The starting design is a 74-residue minibinder that lays two helices across the strands and loops of its target, a PhnB-like domain-containing protein from Clostridium. All structures and outcomes here are computed rather than measured, so real binding may differ.

Target: MALELAPFLFMNGRGNEAIEFYKEALNAEVIFKQTKDCSNNDKISSYITYSIVKIGETNINISDVFPGMDYQEGNQVSICINLDDVQEAKRIYEKLIEGGEIMSELKKTHFSPAHALIKDKFGIIFQIYTTIK

Starting design: HDEDDDEDKAEFIAAWQAVMFRLQRLIREGKPSDDDLDLIRKLIGEQFDEYGKDIENAWKALEEMRKIVEEIEQ

This is the structural model for those sequences.
């Protein structure tokens, strides 16, 4: 069995919203999704107990944190979106910044025709890195 | 006491992620039957229900799922 890396993203109760956001922003395909409805004072919220989401060639695990599990956003890890289409990079950038934080604006650099660093509204840090064909 | 609980919960999360990683491969390969998936879904729900309430029951549900995953892998 070959070595494989697969990100595991914990969300803070917004897992289903995150999945729908990535379907729109990153053309994610939902391979598997398990939800649990949580009722509290006549309000029902969907909770993602486990999911597998495919983005390009990468499978990503997404789960909401277990009830009572500590949740902390960090800044030491990013997911690099690597592509060779500047127009698509612009589309992705505009979606990912919705409700998020621009850490480095999408722009041409010495090493990429279009490069950005974004913390999205769920606390996930993405780098957009385009290459020259 | 509180530190011991935190360690047991951290160990559970690590073990859970390990089982979910194996499950992910099986699901990608289409190996679990619909009946397997129904039971797996129920067990994942129990793991979430019991984690904060009764960690020993969460472990029992995880171990049951690990055995199912192992059986499908064979």
């Amino acid at each position: 069995m070959a070595l494989e890396l697969a990100p595991f993203l914990f969300m803070n109760g917004r897992g289903n919203e995150a999945i729908e956001f990535y379907k729109e922003a990153l053309n994610a395909e939902v391979i598997f999704k398990q939800t649990k409805d949580c009722s509290n004072n006549d309000k029902i919220s969907s909770y993602i107990t486990y999911s597998i989401v495919k983005i390009g060639e990468t499978n990503i695990n997404i789960s909401d944190v277990f009830p009572g599990m500590d949740y902390q956003e960090g800044n030491q890890v990013s997911i690099c979106i690597n592509l060779d289409d500047v127009q698509e990079a612009k589309r992705i950038y505009e979606k990912l910044i919705e409700g998020g934080e621009i850490m480095s604006e999408l722009k041409k650099t010495h090493f990429s025709p279009a490069h950005a660093l974004i913390k999205d509204k769920f606390g996930i840090i993405f780098q957009i890195y385009t290459t020259i064909k | 006491h509180d530190e011991d609980d935190d360690e047991d919960k951290a160990e559970f999360i690590a073990a859970w992620q390990a089982v979910m990683f194996r499950l992910q491969r099986l699901i990608r390969e289409g190996k679990p039957s619909d009946d397997d998936l129904d039971l797996i879904r129920k067990l994942i729900g129990e793991q979430f229900d019991e984690y904060g309430k009764d960690i020993e029951n969460a472990w029992k549900a995880l171990e049951e799922m690990r055995k199912i995953v192992e059986e499908i892998e064979q």

The binder's F12, W16, F48 and Y51 gather around the target's loop residue F66. Further along helix 1, R25 and R28 form salt bridges with target E4, while on helix 2, D49 pairs with target K36. This design is our current lead, and each mutant is made from the lead of the moment.

## Mutant 1

How do F21R and R41G change affinity for the target?

Prediction: They probably lower it, so the current lead stays. Binder F21 rests on target A6, where arginine finds no steady partner. Glycine gives up R41's packing on target F32 and Q34 and its hydrogen bonds to Q34 and the K33 backbone. Either loss could contribute.

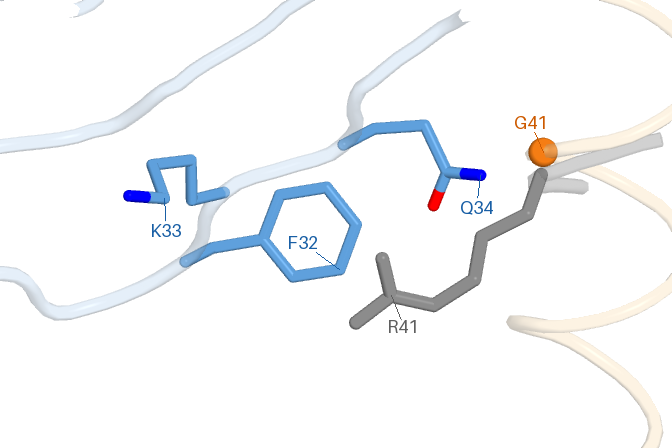
R41G beside target F32, K33 and Q34, with the old side chain gray, the new orange and target residues blue. These views use one predicted model apiece and draw its polar contacts as dashes; the text goes by what most predictions agree on, which may be fewer bonds.

## Mutant 2

With W16R and R41G, is binding tightened or loosened?

Prediction: Loosened, by the look of it. Binder W16 lies against target F8, F10 and F66, an aromatic patch that probably suits a charged side chain poorly. The R41 side chain goes too, and the mutant cannot be placed reliably, so its contacts are unknown.

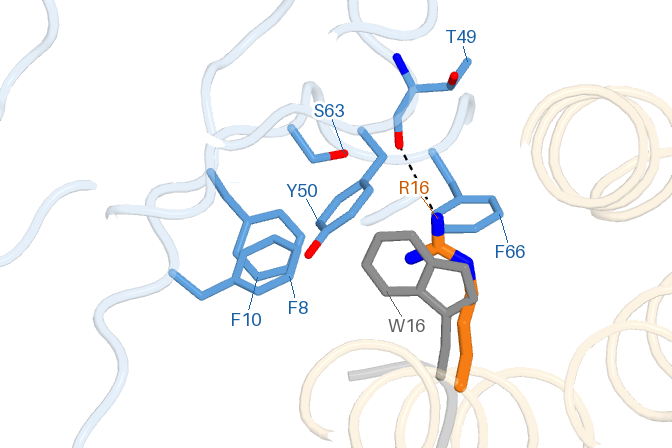
W16R among target F8, F10 and F66.

## Mutant 3

How does the mutant with F21Y, R41H and F48L bind compared with the current lead?

Prediction: More weakly. Tyrosine only grazes target A6, and histidine keeps target F32 and Q34 but loses the bond to K33. Leucine trades F48's contacts with target Y47, T49 and F66 for K36, V65 and P67. Binder W16 also leaves target F10, suggesting a disturbed aromatic cluster.

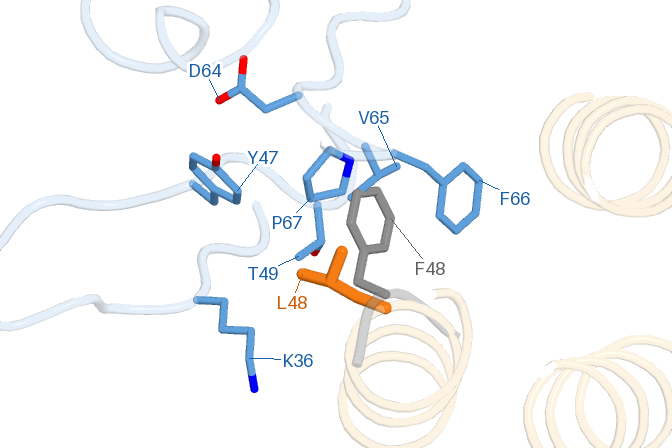
F48L near target K36, Y47, T49, V65, F66 and P67.

## Mutant 4

What do W16V, M20F and R28K do to affinity?

Prediction: They probably lower it. In the current lead, W16 covers the target's aromatic patch, M20 meets target Y50, and R28 reaches target E4 and N59. Valine may be too small to replace tryptophan, but there is no trustworthy arrangement of the mutant to check.

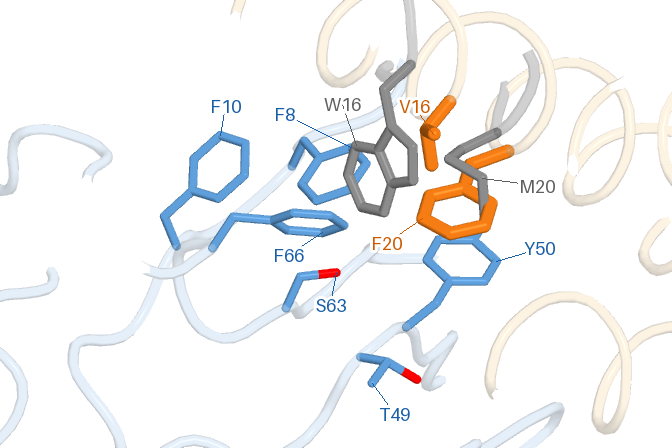
M20F and W16V near target F8, F10, Y50 and F66.

## Mutant 5

Do F12S and F48L tighten or loosen binding?

Prediction: They appear to loosen it greatly. Both binder phenylalanines touch target F66, one from each helix. The mutant's placement is uncertain, but removing both rings plausibly strips that loop of much of its nonpolar cover.

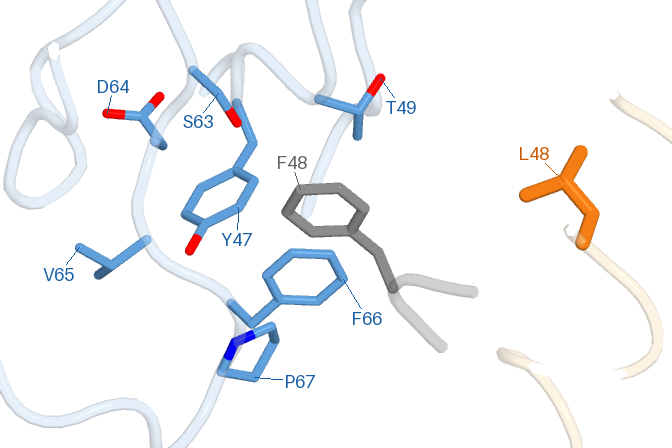
F48L laid onto the earlier design's pose, near target Y47, T49 and F66.

## Mutant 6

How does binding with F21Y and R25L compare with the current lead?

Prediction: It is about the same, and neither edit is kept. Tyrosine preserves the ring contact with target A6. Leucine gives up R25's contact with target M1 and salt bridge to E4, which suggests these add little.

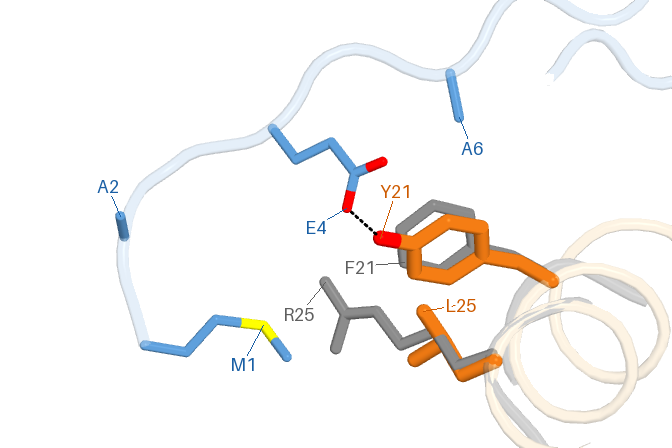
F21Y and R25L beside target M1, E4 and A6.

## Mutant 7

How do M20L and G45N change affinity?

Prediction: They probably raise it, and this mutant becomes the current lead. Leucine still meets target Y50, though without M20's backbone hydrogen bond. Where glycine only brushes target K36, asparagine lies against Q34 and hydrogen-bonds to T49 and the T35 backbone. Binder I44 also gains target Y50. Filling a polar gap beside helix 2 is a plausible benefit, although neither edit is tested alone.

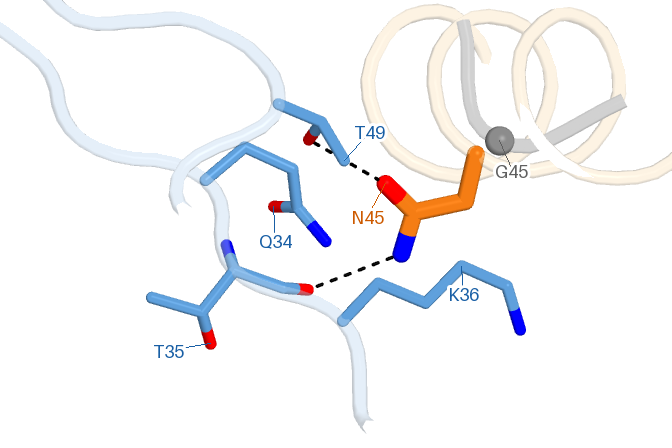
G45N beside target Q34, T35, K36 and T49.

## Mutant 8

With W16R and F21R, is binding tighter or looser?

Prediction: Far looser, it seems. Helix 1 loses the rings that meet target F8, F10, F66 and A6. No dependable binding arrangement emerges, perhaps because two positive charges are costly to bury against nonpolar surface.

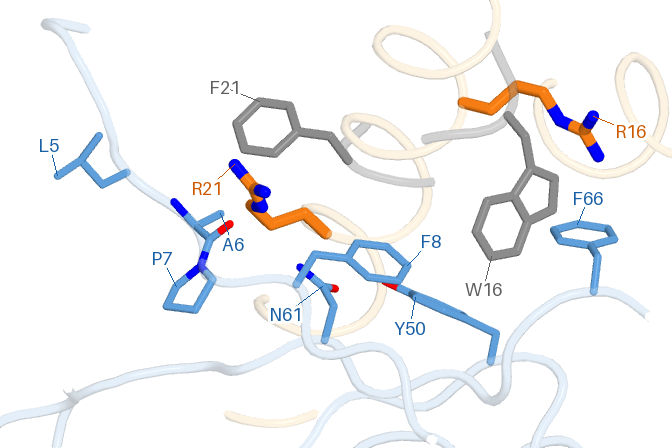
W16R and F21R laid onto the earlier design's pose, near target A6, F8 and F66.

## Mutant 9

How does a mutant carrying W16R and R41G bind now, compared with the current lead?

Prediction: More weakly again. Binder R16 touches target F66 and bonds to the T49 backbone, but abandons F8 and F10. Glycine loses R41's hydrogen bonds. New contacts, binder L37 with target F32 and binder F48 with target V65, apparently do not compensate.

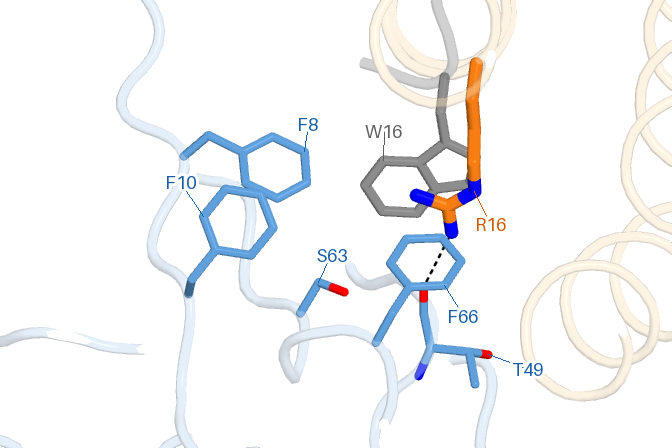
W16R near target F8, F10, T49 and F66.

## Mutant 10

What happens to affinity with Q24H and D49Q?

Prediction: It probably falls. Histidine keeps Q24's contact with target I52 and hydrogen bond to N61, and also reaches N59. Neutral Q49 scarcely meets target K36, so the lost salt bridge is the more visible suspect, though histidine may carry its own cost.

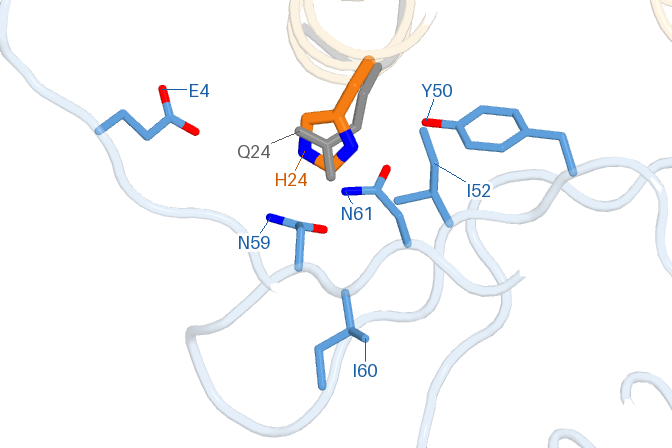
Q24H beside target I52, N59 and N61.

## Mutant 11

Is binding tightened or loosened by Q24E and F48L?

Prediction: Greatly loosened, by the look of it. Glutamate stays on target I52, moves the hydrogen bond from N61 to N59, and brings a charge that may be hard to bury. Leucine keeps target T49 but exchanges F66 for V65, again suggesting that the ring at binder position 48 matters.

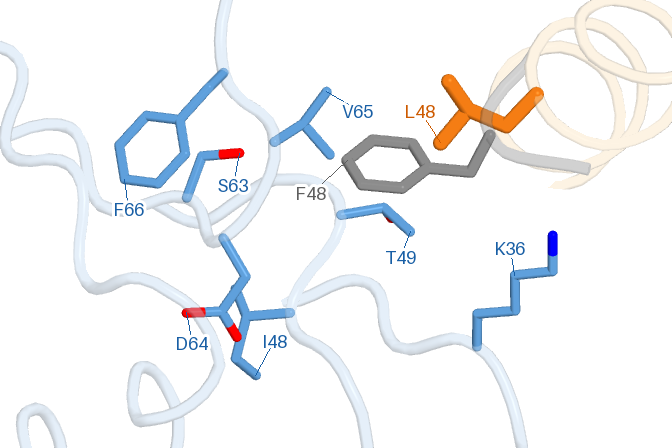
F48L near target T49, V65 and F66.

## Mutant 12

How does the mutant with Q17W and Q24L compare with the current lead?

Prediction: It binds more weakly. Binder position 17 shifts from target F10 to F8. Leucine retains target I52 but cannot make Q24's hydrogen bond to target N61. Binder L20 gains target F8 while binder R28 loses target N59, so the contacts point to no single cause.

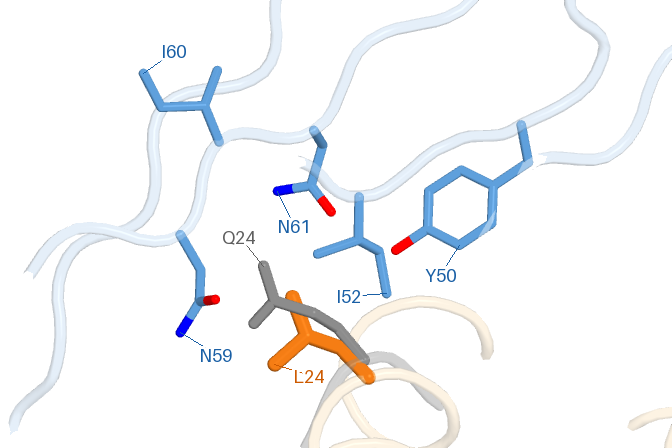
Q24L beside target I52, N59 and N61.

## Mutant 13

How do L20F and Y51K affect affinity?

Prediction: They probably lower it sharply. Phenylalanine stays against target Y50 and adds a backbone hydrogen bond, but lysine loses Y51's hold on target F66. Binder D49 also loses its salt bridge to target K36, although binder N45 and F48 gain backbone bonds there. Uncovering F66 may outweigh those gains.

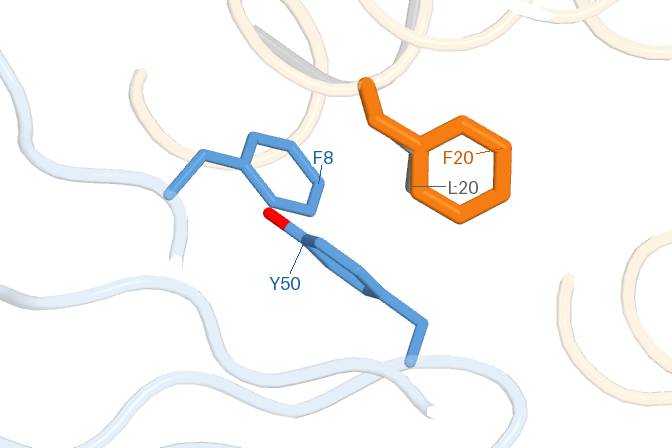
L20F beside target F8 and Y50.

## Mutant 14

With Q17L, R28V and R41G, does binding tighten or loosen?

Prediction: It seems to tighten, and all three edits enter the current lead. Leucine reaches target F8 as well as F10. Valine keeps target N59 without the E4 salt bridge, glycine sheds R41's hydrogen bonds, and binder Q24 loses its bond to target N61. Meanwhile, binder L23 and L37 settle against target Y50 and F32, respectively. Added nonpolar packing may repay the polar losses. Notice that R41G, previously seen in losing mutants, can belong to a winning one.

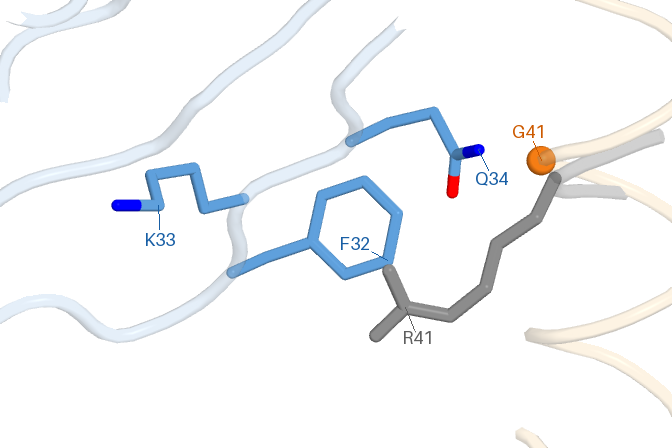
R41G beside target F32, K33 and Q34.

## Mutant 15

How does the mutant with F12L and L37M bind relative to the current lead?

Prediction: Far more weakly. Methionine keeps L37's contact with target F32, but leucine loses F12's contact with target F66. Binder W16 also leaves target F8 and F10, and binder I44 leaves target T49. Despite new contacts from binder L17 and L20, the aromatic cluster seems less well seated.

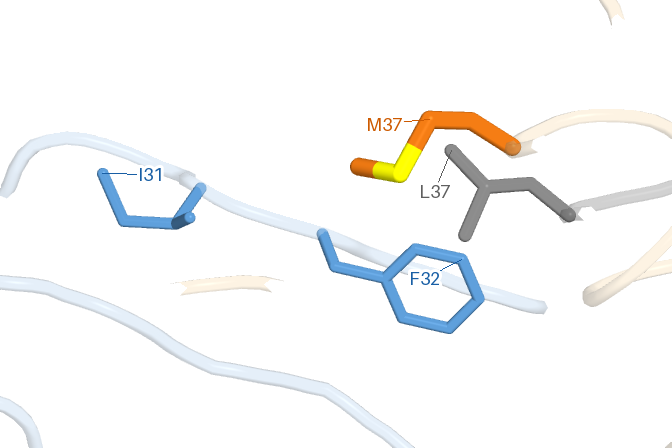
L37M beside target I31 and F32.

## Mutant 16

How do A10R and I44L change affinity?

Prediction: They probably raise it, and both are kept. Binder position 10 has no stable target contact before or after. Leucine keeps I44's contact with target Y50 and exchanges T49 for F32 and Q34, while binder L20 gains target F8 and binder F48 gains target P67. Leucine's different branching may fit these strands better, though an indirect effect of arginine remains possible.

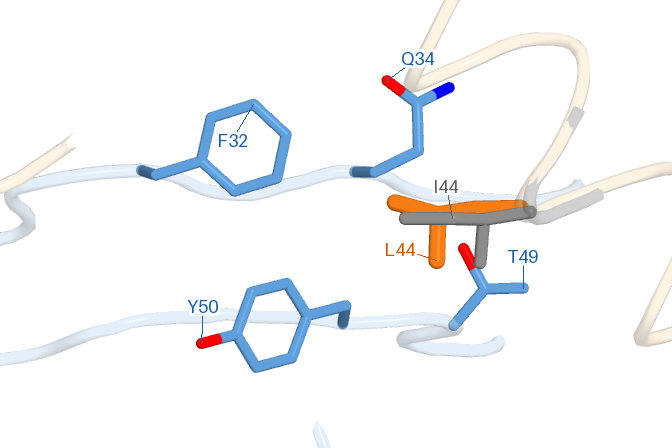
I44L among target F32, Q34, T49 and Y50.

## What the target wants

The best design overall is mutant 16, which carries A10R, Q17L, M20L, R28V, R41G, I44L and G45N. It is predicted to bind far better than the start, with a confidently modelled interface.

Final design: HDEDDDEDKREFIAAWLAVLFRLQRLIVEGKPSDDDLDLIGKLLNEQFDEYGKDIENAWKALEEMRKIVEEIEQ

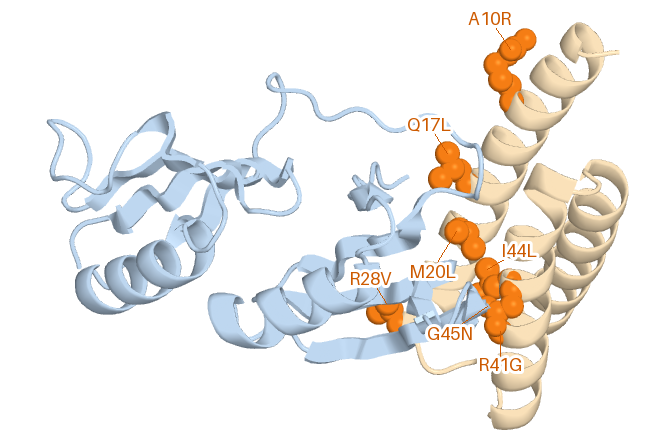
The final complex, with the target pale blue, the binder pale orange and side chains that differ from the start as orange spheres.

The predictions favor aromatic rings at binder positions 12, 16, 48 and 51 around target F66, with W16 also covering target F8 and F10. They favor leucines at binder positions 17, 20, 23, 37 and 44 against the target's F8, Y50 and F32. Among polar side chains, they favor N45 bonding to target T35 and T49, D49 paired with target K36, and Q24 beside target I52. The binder's arginines at 25, 28 and 41 appear replaceable in suitable combinations.

Since edits always come in groups, each preference is an inference. With that caution, the predictions argue against small, aliphatic or charged replacements in the aromatic cluster, against arginine at binder position 21, and against histidine, glutamate or leucine at position 24.